Engineer: A phenylalanine, with oily and charged neighbours, marks this helical site on a TrkA family potassium uptake protein from Eubacteriales.

The target sequence is: MKIVVAGGRDEADFLIGLLLMGKHKIIAINGDMGYCEHLAASYDAASVIYGDPCKEYVMDEAGVKGYDILIALREKDADNLEICQMAKRLFAIKKTVCTVRNPKNVEIFEMLGVDRAISATYMLAHYIEQASVIEDLVRVMPLENQKVLVNEIKVNSDCPVVDRRIADMELPFNTIISCIIRETEVIVPNGQNKIMAGDRLVVITTPQSQKESVKAILGSEDNE

The starting 84-residue minibinder is: GMTYEEFLNSEDLEEDIRLARKAYNDVDPDEEMDDEDLQAGAYTMYLLRKAFDEEEALDSFRRLKRIQKAAGGMTFAEYVASIQ

Folding the sequences together gives this model.
């Protein structure tokens, strides 16, 4: 795919690295000259353009017309809205994705025509809370306006689910183990698969079912 | 937030209309808004005021109006309808 990355700093760097591994064609537009130099030095395969992505002429000179996706990573939500609007209306870009600083703007920006708005602040806050309270909860990613959570959970040898088949586990409603990461392999499981010590589980929950689901997998923190 | 149709049925709106007209005329002082442009503008301002404080909502509206003008070939109401 052909992808435009507009703005961002460290998050843009990591994202561009991931997208290049997927062999996408990348244009990065950034208003910070020092960061443009960093990106150009790091990624020979990406086209790096110095300029303000909120300016029509910058997008035009970058040659973004007809690209498949634009990703807006500016700090100001209003900038990201403008960039996404220009992408679709002036440059015929098919899909827009942006970050929003204020979680309430996820729904609002989608009503204003952004295909996906993602709240980095909400995701970070939820991750920190979970990492601070629940050992072995490695990662949490909210989806669909925070209605769905993707939880990555490390299974230690002490977990009650070790050596149990998924079908034999009594998981709460609105809970599914979507994949098992075992050493270097990814297993898309069914009820016959067994959980083993050392596994990382990707568990889909709602916010309401998350705590009970994690507790069912990791067990109680009550050790006497 | 309300959908556009729910917003129109709410009969909410004198302040959103006022702010939308102000921001519209800041970009295009010679252009008159018809009733469809005013309704679309008011809804756009309603959403922007939920997202931002009043000053930033006005600025963001002006940015969207400039994009609509640069795109050409459509009214503001048609522009808003195209984003659904």
């Amino acid at each position: 795919m052909k992808i435009v990355v507009a703005g961002g700093r460290d998050e843009a760097d990591f994202l561009i690295g991931l997208l290049l591994m997927g062999k996408h064609k990348i244009i990065a537009i950034n208003g910070d000259m020092g960061y443009c130099e960093h990106l150009a030095a790091s990624y020979d395969a990406a086209s790096v353009i110095y300029g303000d992505p909120c300016k029509e002429y910058v997008m035009d000179e970058a040659g973004v017309k007809g690209y498949d996706i634009l990703i807006a990573l500016r700090e100001k939500d209003a900038d990201n809205l403008e960039i996404c609007q220009m992408a679709k209306r002036l440059f015929a870009i098919k899909k827009t994705v942006c970050t929003v600083r204020n979680p309430k703007n996820v729904e609002i920006f989608e009503m204003l025509g952004v295909d996906r708005a993602i709240s980095a602040t909400y995701m970070l806050a939820h991750y920190i809370e979970q990492a601070s309270v629940i050992e072995d909860l490695v990662r949490v990613m909210p989806l669909e306006n925070q209605k769905v959570l993707v939880n990555e959970i490390k299974v230690n040898s002490d977990c009650p689910v070790v050596d149990r088949r998924i079908a034999d586990m009594e998981l709460p409603f609105n809970t599914i183990i979507s994949c098992i990461i075992r050493e270097t392999e990814v297993i898309v499981p069914n009820g016959q698969n067994k959980i083993m010590a050392g596994d990382r589980l990707v568990v889909i929950t709602t916010p309401q079912s998350q705590k009970e689901s994690v507790k069912a997998i990791l067990g109680s923190e009550d050790n006497e | 937030g309300m959908t556009y149709e729910e917003f129109l049925n709410s009969e909410d709106l004198e302040e959103d209309i006022r702010l939308a007209r102000k921001a519209y005329n800041d970009v295009d002082p010679d252009e008159e808004m018809d009733d469809e442009d005013l309704q679309a503008g008011a809804y756009t301002m309603y959403l922007l005021r939920k997202a931002f404080d009043e000053e930033e909502a006005l600025d963001s509206f002006r940015r969207l109006k400039r994009i609509q003008k640069a795109a050409g070939g459509m009214t503001f109401a048609e522009y808003v309808a195209s984003i659904q």

How do they meet?

Analyst: Structures and outcomes here are all inferred from computed predictions, not measured. That phenylalanine, target Phe109, meets binder Phe52 in a loop. Binder helix 3 lies against target Ile108, Met111 and Leu112, helix 4 runs from target Ala78 to Leu90, and helix 5 reaches target Gln85, Arg89 and Leu112.

Engineer: Take that binder as the current lead. Does changing its methionine 2 to leucine and alanine 51 to arginine strengthen or weaken the complex?

Analyst: It weakens the predicted complex greatly, leaving no reliable placement. Binder Ala51 rests on target Ile108, where a long, charged side chain probably fits poorly, though either substitution could contribute.

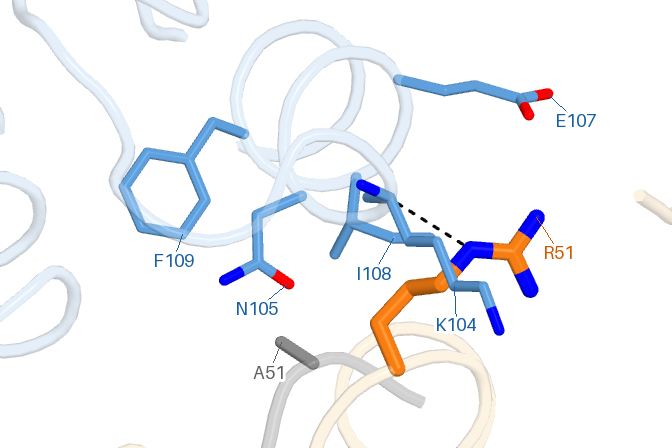
Alanine 51 to arginine, old side chain gray and new orange, with target residues including Ile108 and Phe109 in blue. Here and below, any dashes link polar atoms that lie close in one sampled model; some don't hold up in repeat predictions, and the text doesn't count them.

Engineer: Would you expect alanine 51 to glutamine, serine 82 to tyrosine and isoleucine 83 to lysine to help engagement?

Analyst: No, they should hinder it severely, and the variant's position becomes uncertain. Polar side chains replace the binder's nonpolar partners for target Ile108 and Leu112, plausibly spoiling both contacts.

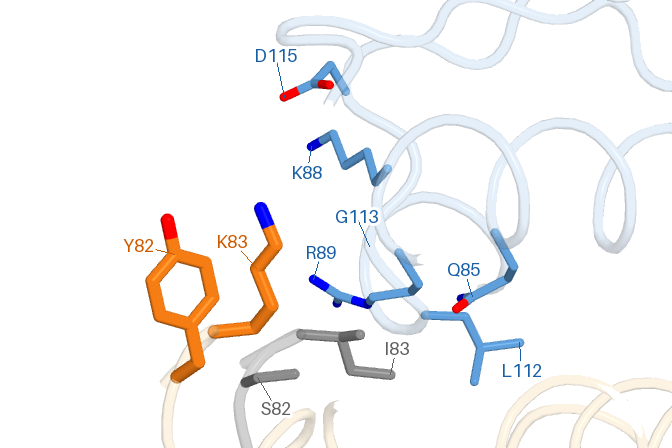
Isoleucine 83 to lysine and serine 82 to tyrosine, overlaid on the earlier pose near target Arg89 and Leu112.

Engineer: Consider alanine 51 to leucine, arginine 63 to leucine and isoleucine 83 to histidine. Do they raise, lower or preserve binding?

Analyst: They lower predicted binding. Binder Leu51 reaches target Asn105 and Phe109, while binder Phe52 loses Asp77 and Phe109, suggesting crowding. Leucine also cannot replace binder Arg63's salt bridges to target Asp79 and Glu82.

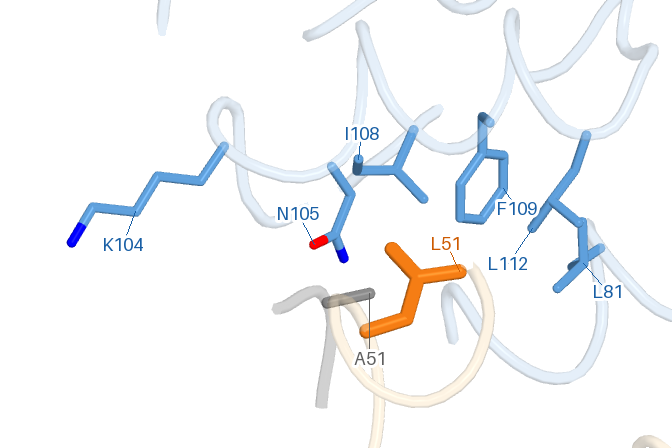
Alanine 51 to leucine, beside target Asn105, Ile108 and Phe109.

Engineer: Would leucine 47 to isoleucine, arginine 63 to histidine and alanine 70 to glycine loosen the hold?

Analyst: Yes, the modelled hold loosens sharply. Binder Ile47 keeps leucine's partners, but His63 forms neither salt bridge, and Gly70 lacks the methyl that touches target Leu90. Binder Tyr79 also loses its hydrogen bond to target Gln85.

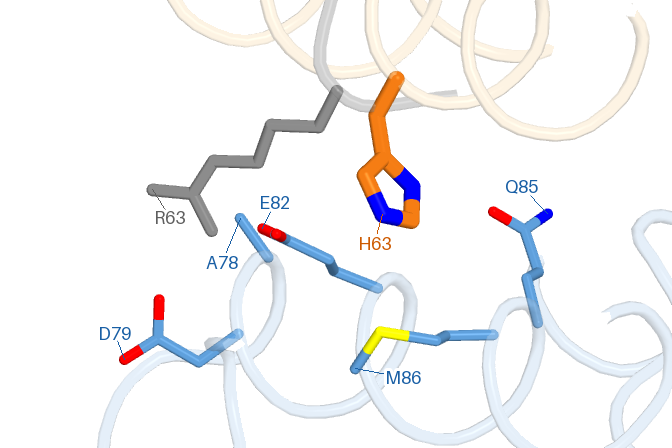
Arginine 63 to histidine, opposite target Asp79 and Glu82.

Engineer: Is changing methionine 2 to glycine, leucine 47 to lysine and arginine 63 to lysine harmful or helpful?

Analyst: Harmful, the prediction suggests. Binder Lys47 still touches target Met111 and Leu112, but brings charge to an oily surface. Binder Lys63 bridges only to target Glu82, perhaps because its amine spans less than arginine's broad tip.

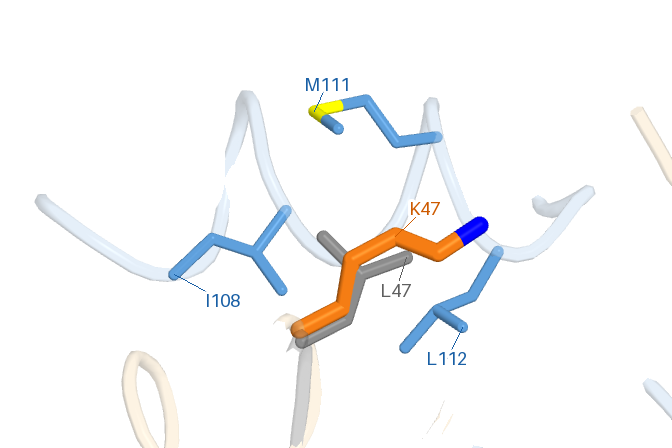
Leucine 47 to lysine, beside target Ile108, Met111 and Leu112.

Engineer: Do leucine 48 to phenylalanine, lysine 50 to alanine and glutamate 56 to lysine compromise binding relative to the current lead?

Analyst: Yes, predicted binding suffers badly. Binder Phe48 gains packing against target Leu81 and Leu112, and Ala50 retains the backbone hydrogen bond to target Lys104. However, binder residue 56 leaves target Ala78, and Tyr79's bond to target Gln85 disappears. Added packing guarantees no overall gain.

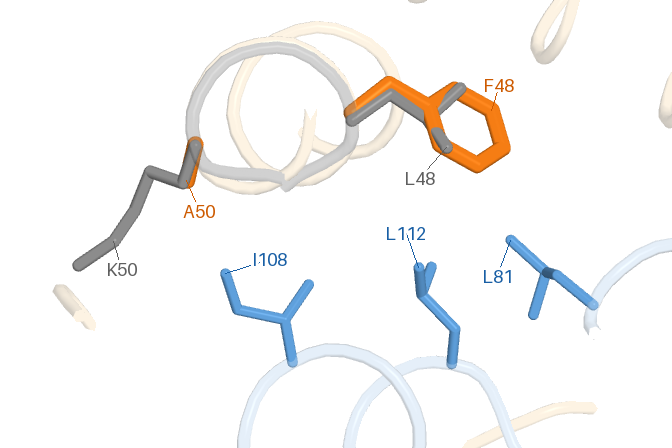
Lysine 50 to alanine and leucine 48 to phenylalanine, with target Leu81, Ile108 and Leu112.

Engineer: Do glycine 1 to proline, serine 10 to glutamate and isoleucine 83 to leucine strengthen or weaken the complex?

Analyst: They strengthen the predicted complex, making this variant the current lead. Binder Pro1 lays its ring against target Glu107 and Met111, which glycine only grazes. Binder Leu83 adds target Gln85 while keeping Leu112, and binder Glu10 has no stable partner. The credit cannot be divided.

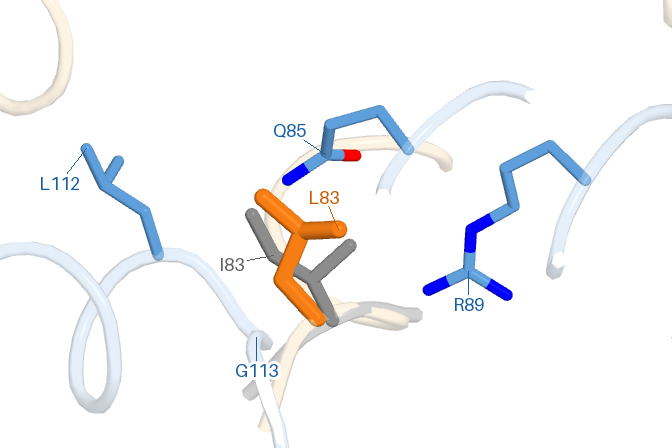
Isoleucine 83 to leucine, near target Gln85 and Leu112.

Engineer: Would you expect methionine 2 to proline, leucine 83 to threonine and glutamine 84 to isoleucine to help engagement?

Analyst: No, predicted engagement seems unaffected, so the current lead stays. Binder positions 2 and 84 only brush target Met111 either way. The smaller Thr83 retreats from target Gln85 and Leu112, suggesting that close packing there is dispensable.

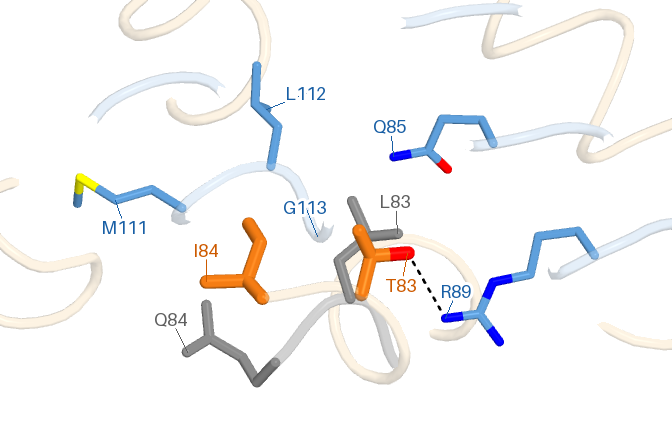
Leucine 83 to threonine and glutamine 84 to isoleucine, near target Gln85, Met111 and Leu112.

Engineer: Consider alanine 51 to isoleucine and serine 60 to phenylalanine. Is binding raised, lowered or preserved?

Analyst: Lowered greatly, in the prediction. Binder Phe60 gains target Leu81 and Glu82, and binder Ile51 gains Asn105 and Phe109. Yet the backbone bond to target Lys104 goes, as do binder Phe52's contacts with Asp77 and Phe109. The Leu51 variant shares these losses, again suggesting crowding.

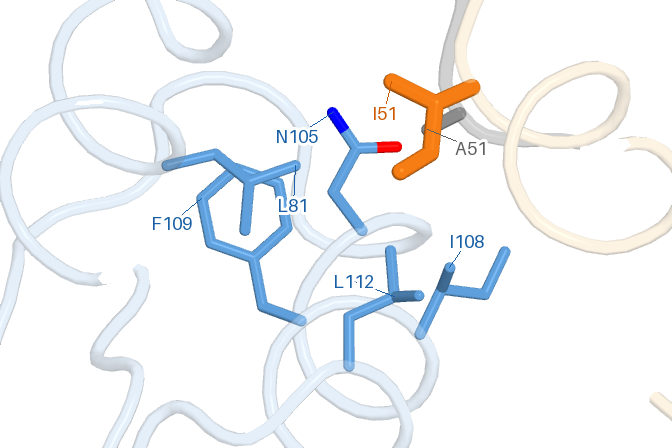
Alanine 51 to isoleucine, beside target Asn105, Ile108 and Phe109.

Engineer: Would leucine 47 to tyrosine, tyrosine 79 to arginine and leucine 83 to tyrosine loosen the hold?

Analyst: Yes, it is expected to loosen. Both new tyrosines add contacts, and binder Arg79 still hydrogen-bonds to target Gln85. But its positive charge sits close to target Arg89, and repulsion may outweigh the gains.

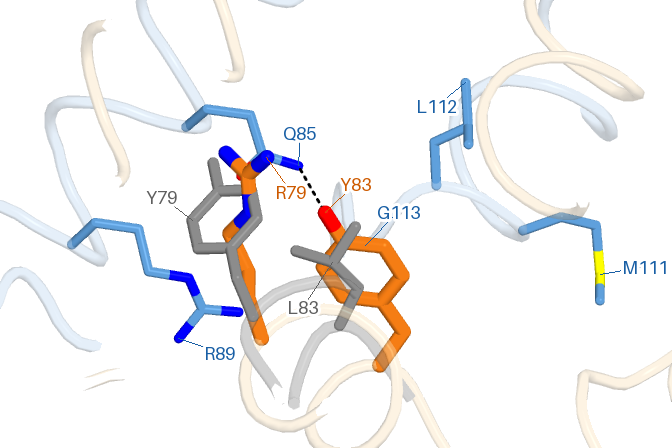
Leucine 83 to tyrosine and tyrosine 79 to arginine, near target Gln85, Arg89 and Leu112.

Engineer: Is tyrosine 24 to asparagine with leucine 83 to isoleucine harmful or helpful?

Analyst: Helpful, by prediction, and this becomes the current lead. The restored binder Ile83 trades target Gln85 for Gly113 and keeps Leu112. Binder Tyr79 gains a hydrogen bond to that leucine's backbone, and binder Phe52 adds target Leu81. Position 24 has no lasting target contact, so contacts don't explain any part it plays.

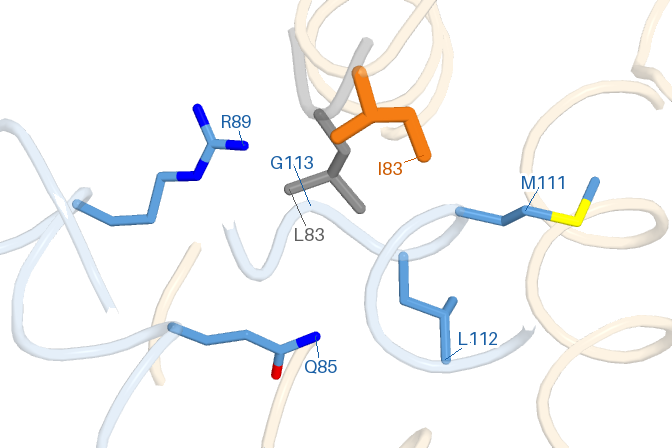
Leucine 83 to isoleucine, near target Gln85, Leu112 and Gly113.

Engineer: Do leucine 47 to aspartate and phenylalanine 52 to serine compromise binding relative to this lead?

Analyst: Yes, severely, with no dependable arrangement predicted. Binder Leu47 covers target Met111 and Leu112, while binder Phe52 covers Asp77, Ala78, Leu81 and Phe109. Small polar replacements presumably cannot bury those largely nonpolar surfaces.

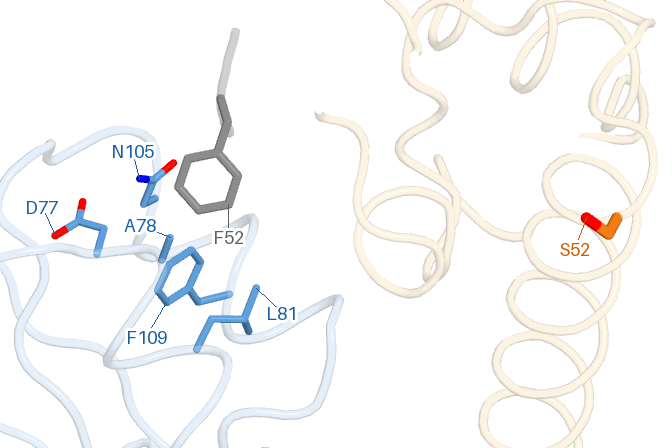
Phenylalanine 52 to serine, overlaid on the earlier pose near target Ala78, Leu81 and Phe109.

Engineer: Do glutamate 56 to tryptophan, arginine 63 to histidine and tyrosine 79 to isoleucine strengthen or weaken the complex?

Analyst: They weaken the modelled complex greatly. Binder Trp56 still touches target Ala78, but His63 again lacks the salt bridges, and Ile79 has no hydroxyl for bonding to target Gln85 or Leu112. Packing apparently cannot replace these polar links.

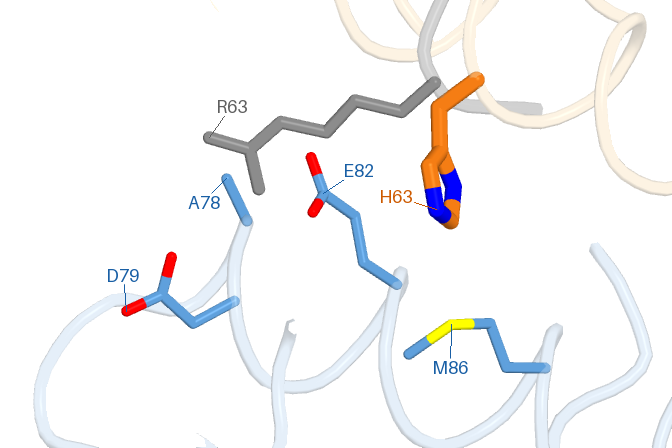
Arginine 63 to histidine, near target Asp79, Glu82 and Met86.

Engineer: Would you expect threonine 3 to isoleucine, alanine 51 to tyrosine and glutamate 56 to phenylalanine to help engagement?

Analyst: No, they should hinder it greatly. Binder positions 3 and 56 keep their partners. Tyr51 reaches target Lys104, but the backbone bond there breaks, and binder Phe52 trades target Asp77 and Ala78 for Asn102 and Asn105. Bulk at 51 probably displaces the neighbouring loop.

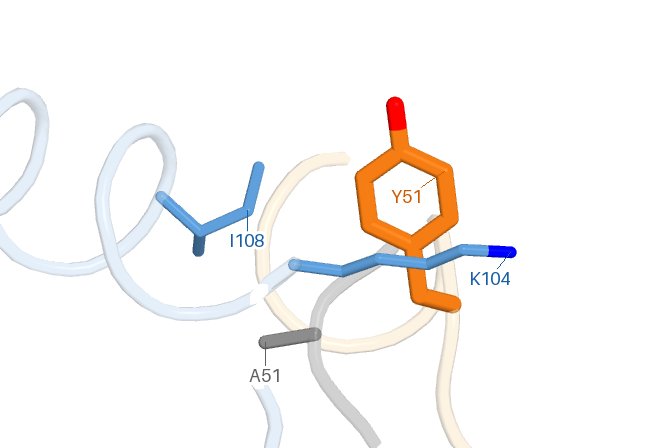
Alanine 51 to tyrosine near target Lys104 and Ile108, with the old binder overlaid on the new pose.

Engineer: Consider threonine 44 to leucine, phenylalanine 52 to arginine and serine 82 to tyrosine. Does binding rise, fall or hold?

Analyst: Predicted binding falls steeply. Binder Arg52 exchanges the ring's packing for a hydrogen bond to target Asn105, probably a poor trade. Binder Tyr82 loses serine's hydrogen bond to target Arg89, while position 44 stays peripheral.

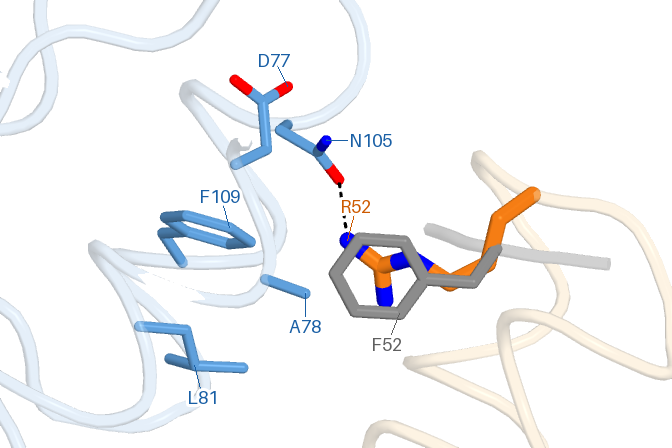
Phenylalanine 52 to arginine, near target Leu81, Asn105 and Phe109.

Engineer: Would lysine 50 to phenylalanine, phenylalanine 52 to leucine and serine 82 to glutamine loosen the hold?

Analyst: Yes, the computed hold loosens. Binder positions 50 and 82 preserve their contacts, but Leu52 retains only target Ala78. Being hydrophobic seems insufficient without the ring's reach and breadth.

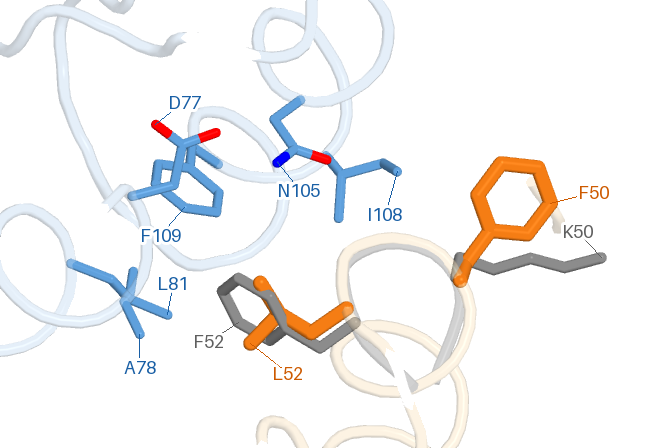
Phenylalanine 52 to leucine and lysine 50 to phenylalanine, near target Ala78, Ile108 and Phe109.

Engineer: Is changing lysine 50 to methionine, alanine 70 to valine and tyrosine 79 to glutamate harmful or helpful?

Analyst: Harmful, as modelled. Binder Glu79 might seem a natural partner for target Arg89, yet it hardly reaches it and loses tyrosine's hydrogen bonds. Binder Met50 also leaves target Ile108, while Val70 stays against target Leu90.

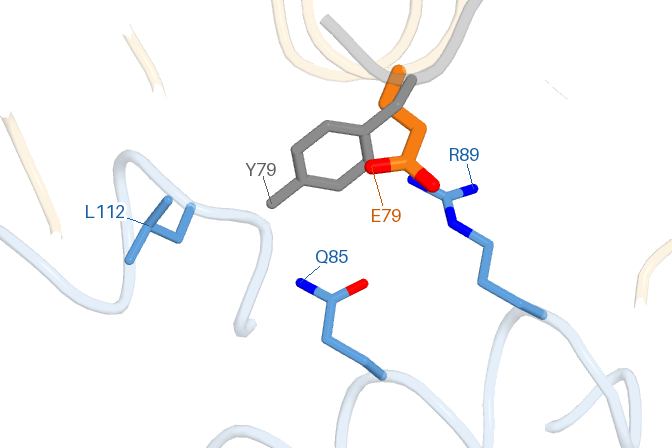
Tyrosine 79 to glutamate, near target Gln85, Arg89 and Leu112.

Engineer: Which design comes out best?

Analyst: The one carrying glycine 1 to proline, serine 10 to glutamate and tyrosine 24 to asparagine, with Ile83 restored. It is predicted to bind far better than the start, with a confidently modelled interface.

Its sequence is: PMTYEEFLNEEDLEEDIRLARKANNDVDPDEEMDDEDLQAGAYTMYLLRKAFDEEEALDSFRRLKRIQKAAGGMTFAEYVASIQ

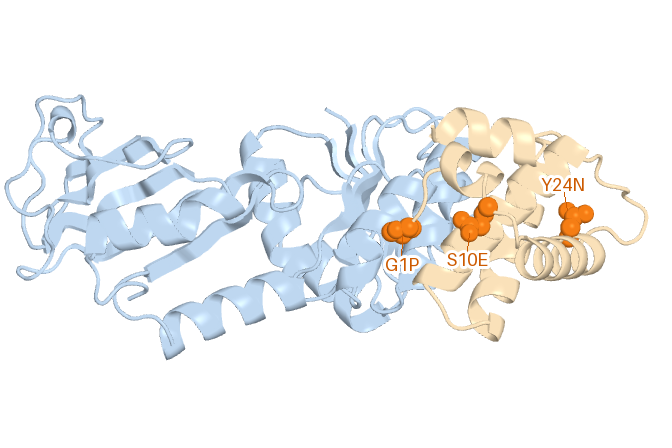
The final complex, target pale blue and binder pale orange, with side chains that differ from the start as orange spheres.

Engineer: What does this target want from a binder?

Analyst: Substitutions come in groups, so individual roles are inferences. The predictions favor nonpolar cover for its oily surface: binder Phe52 against target Leu81 and Phe109, a small Ala51 against target Ile108, and Leu47 against target Met111 and Leu112. Binder Pro1 and Ile83 extend that cover, though position 83 appears more tolerant.

They also favor specific polar links: binder Arg63 bridging target Asp79 and Glu82, and binder Tyr79 bonding to target Gln85 and the Leu112 backbone. On the binder, they argue against bulk at 51, charge at 47 or 79, losing the ring at 52, and replacing arginine at 63.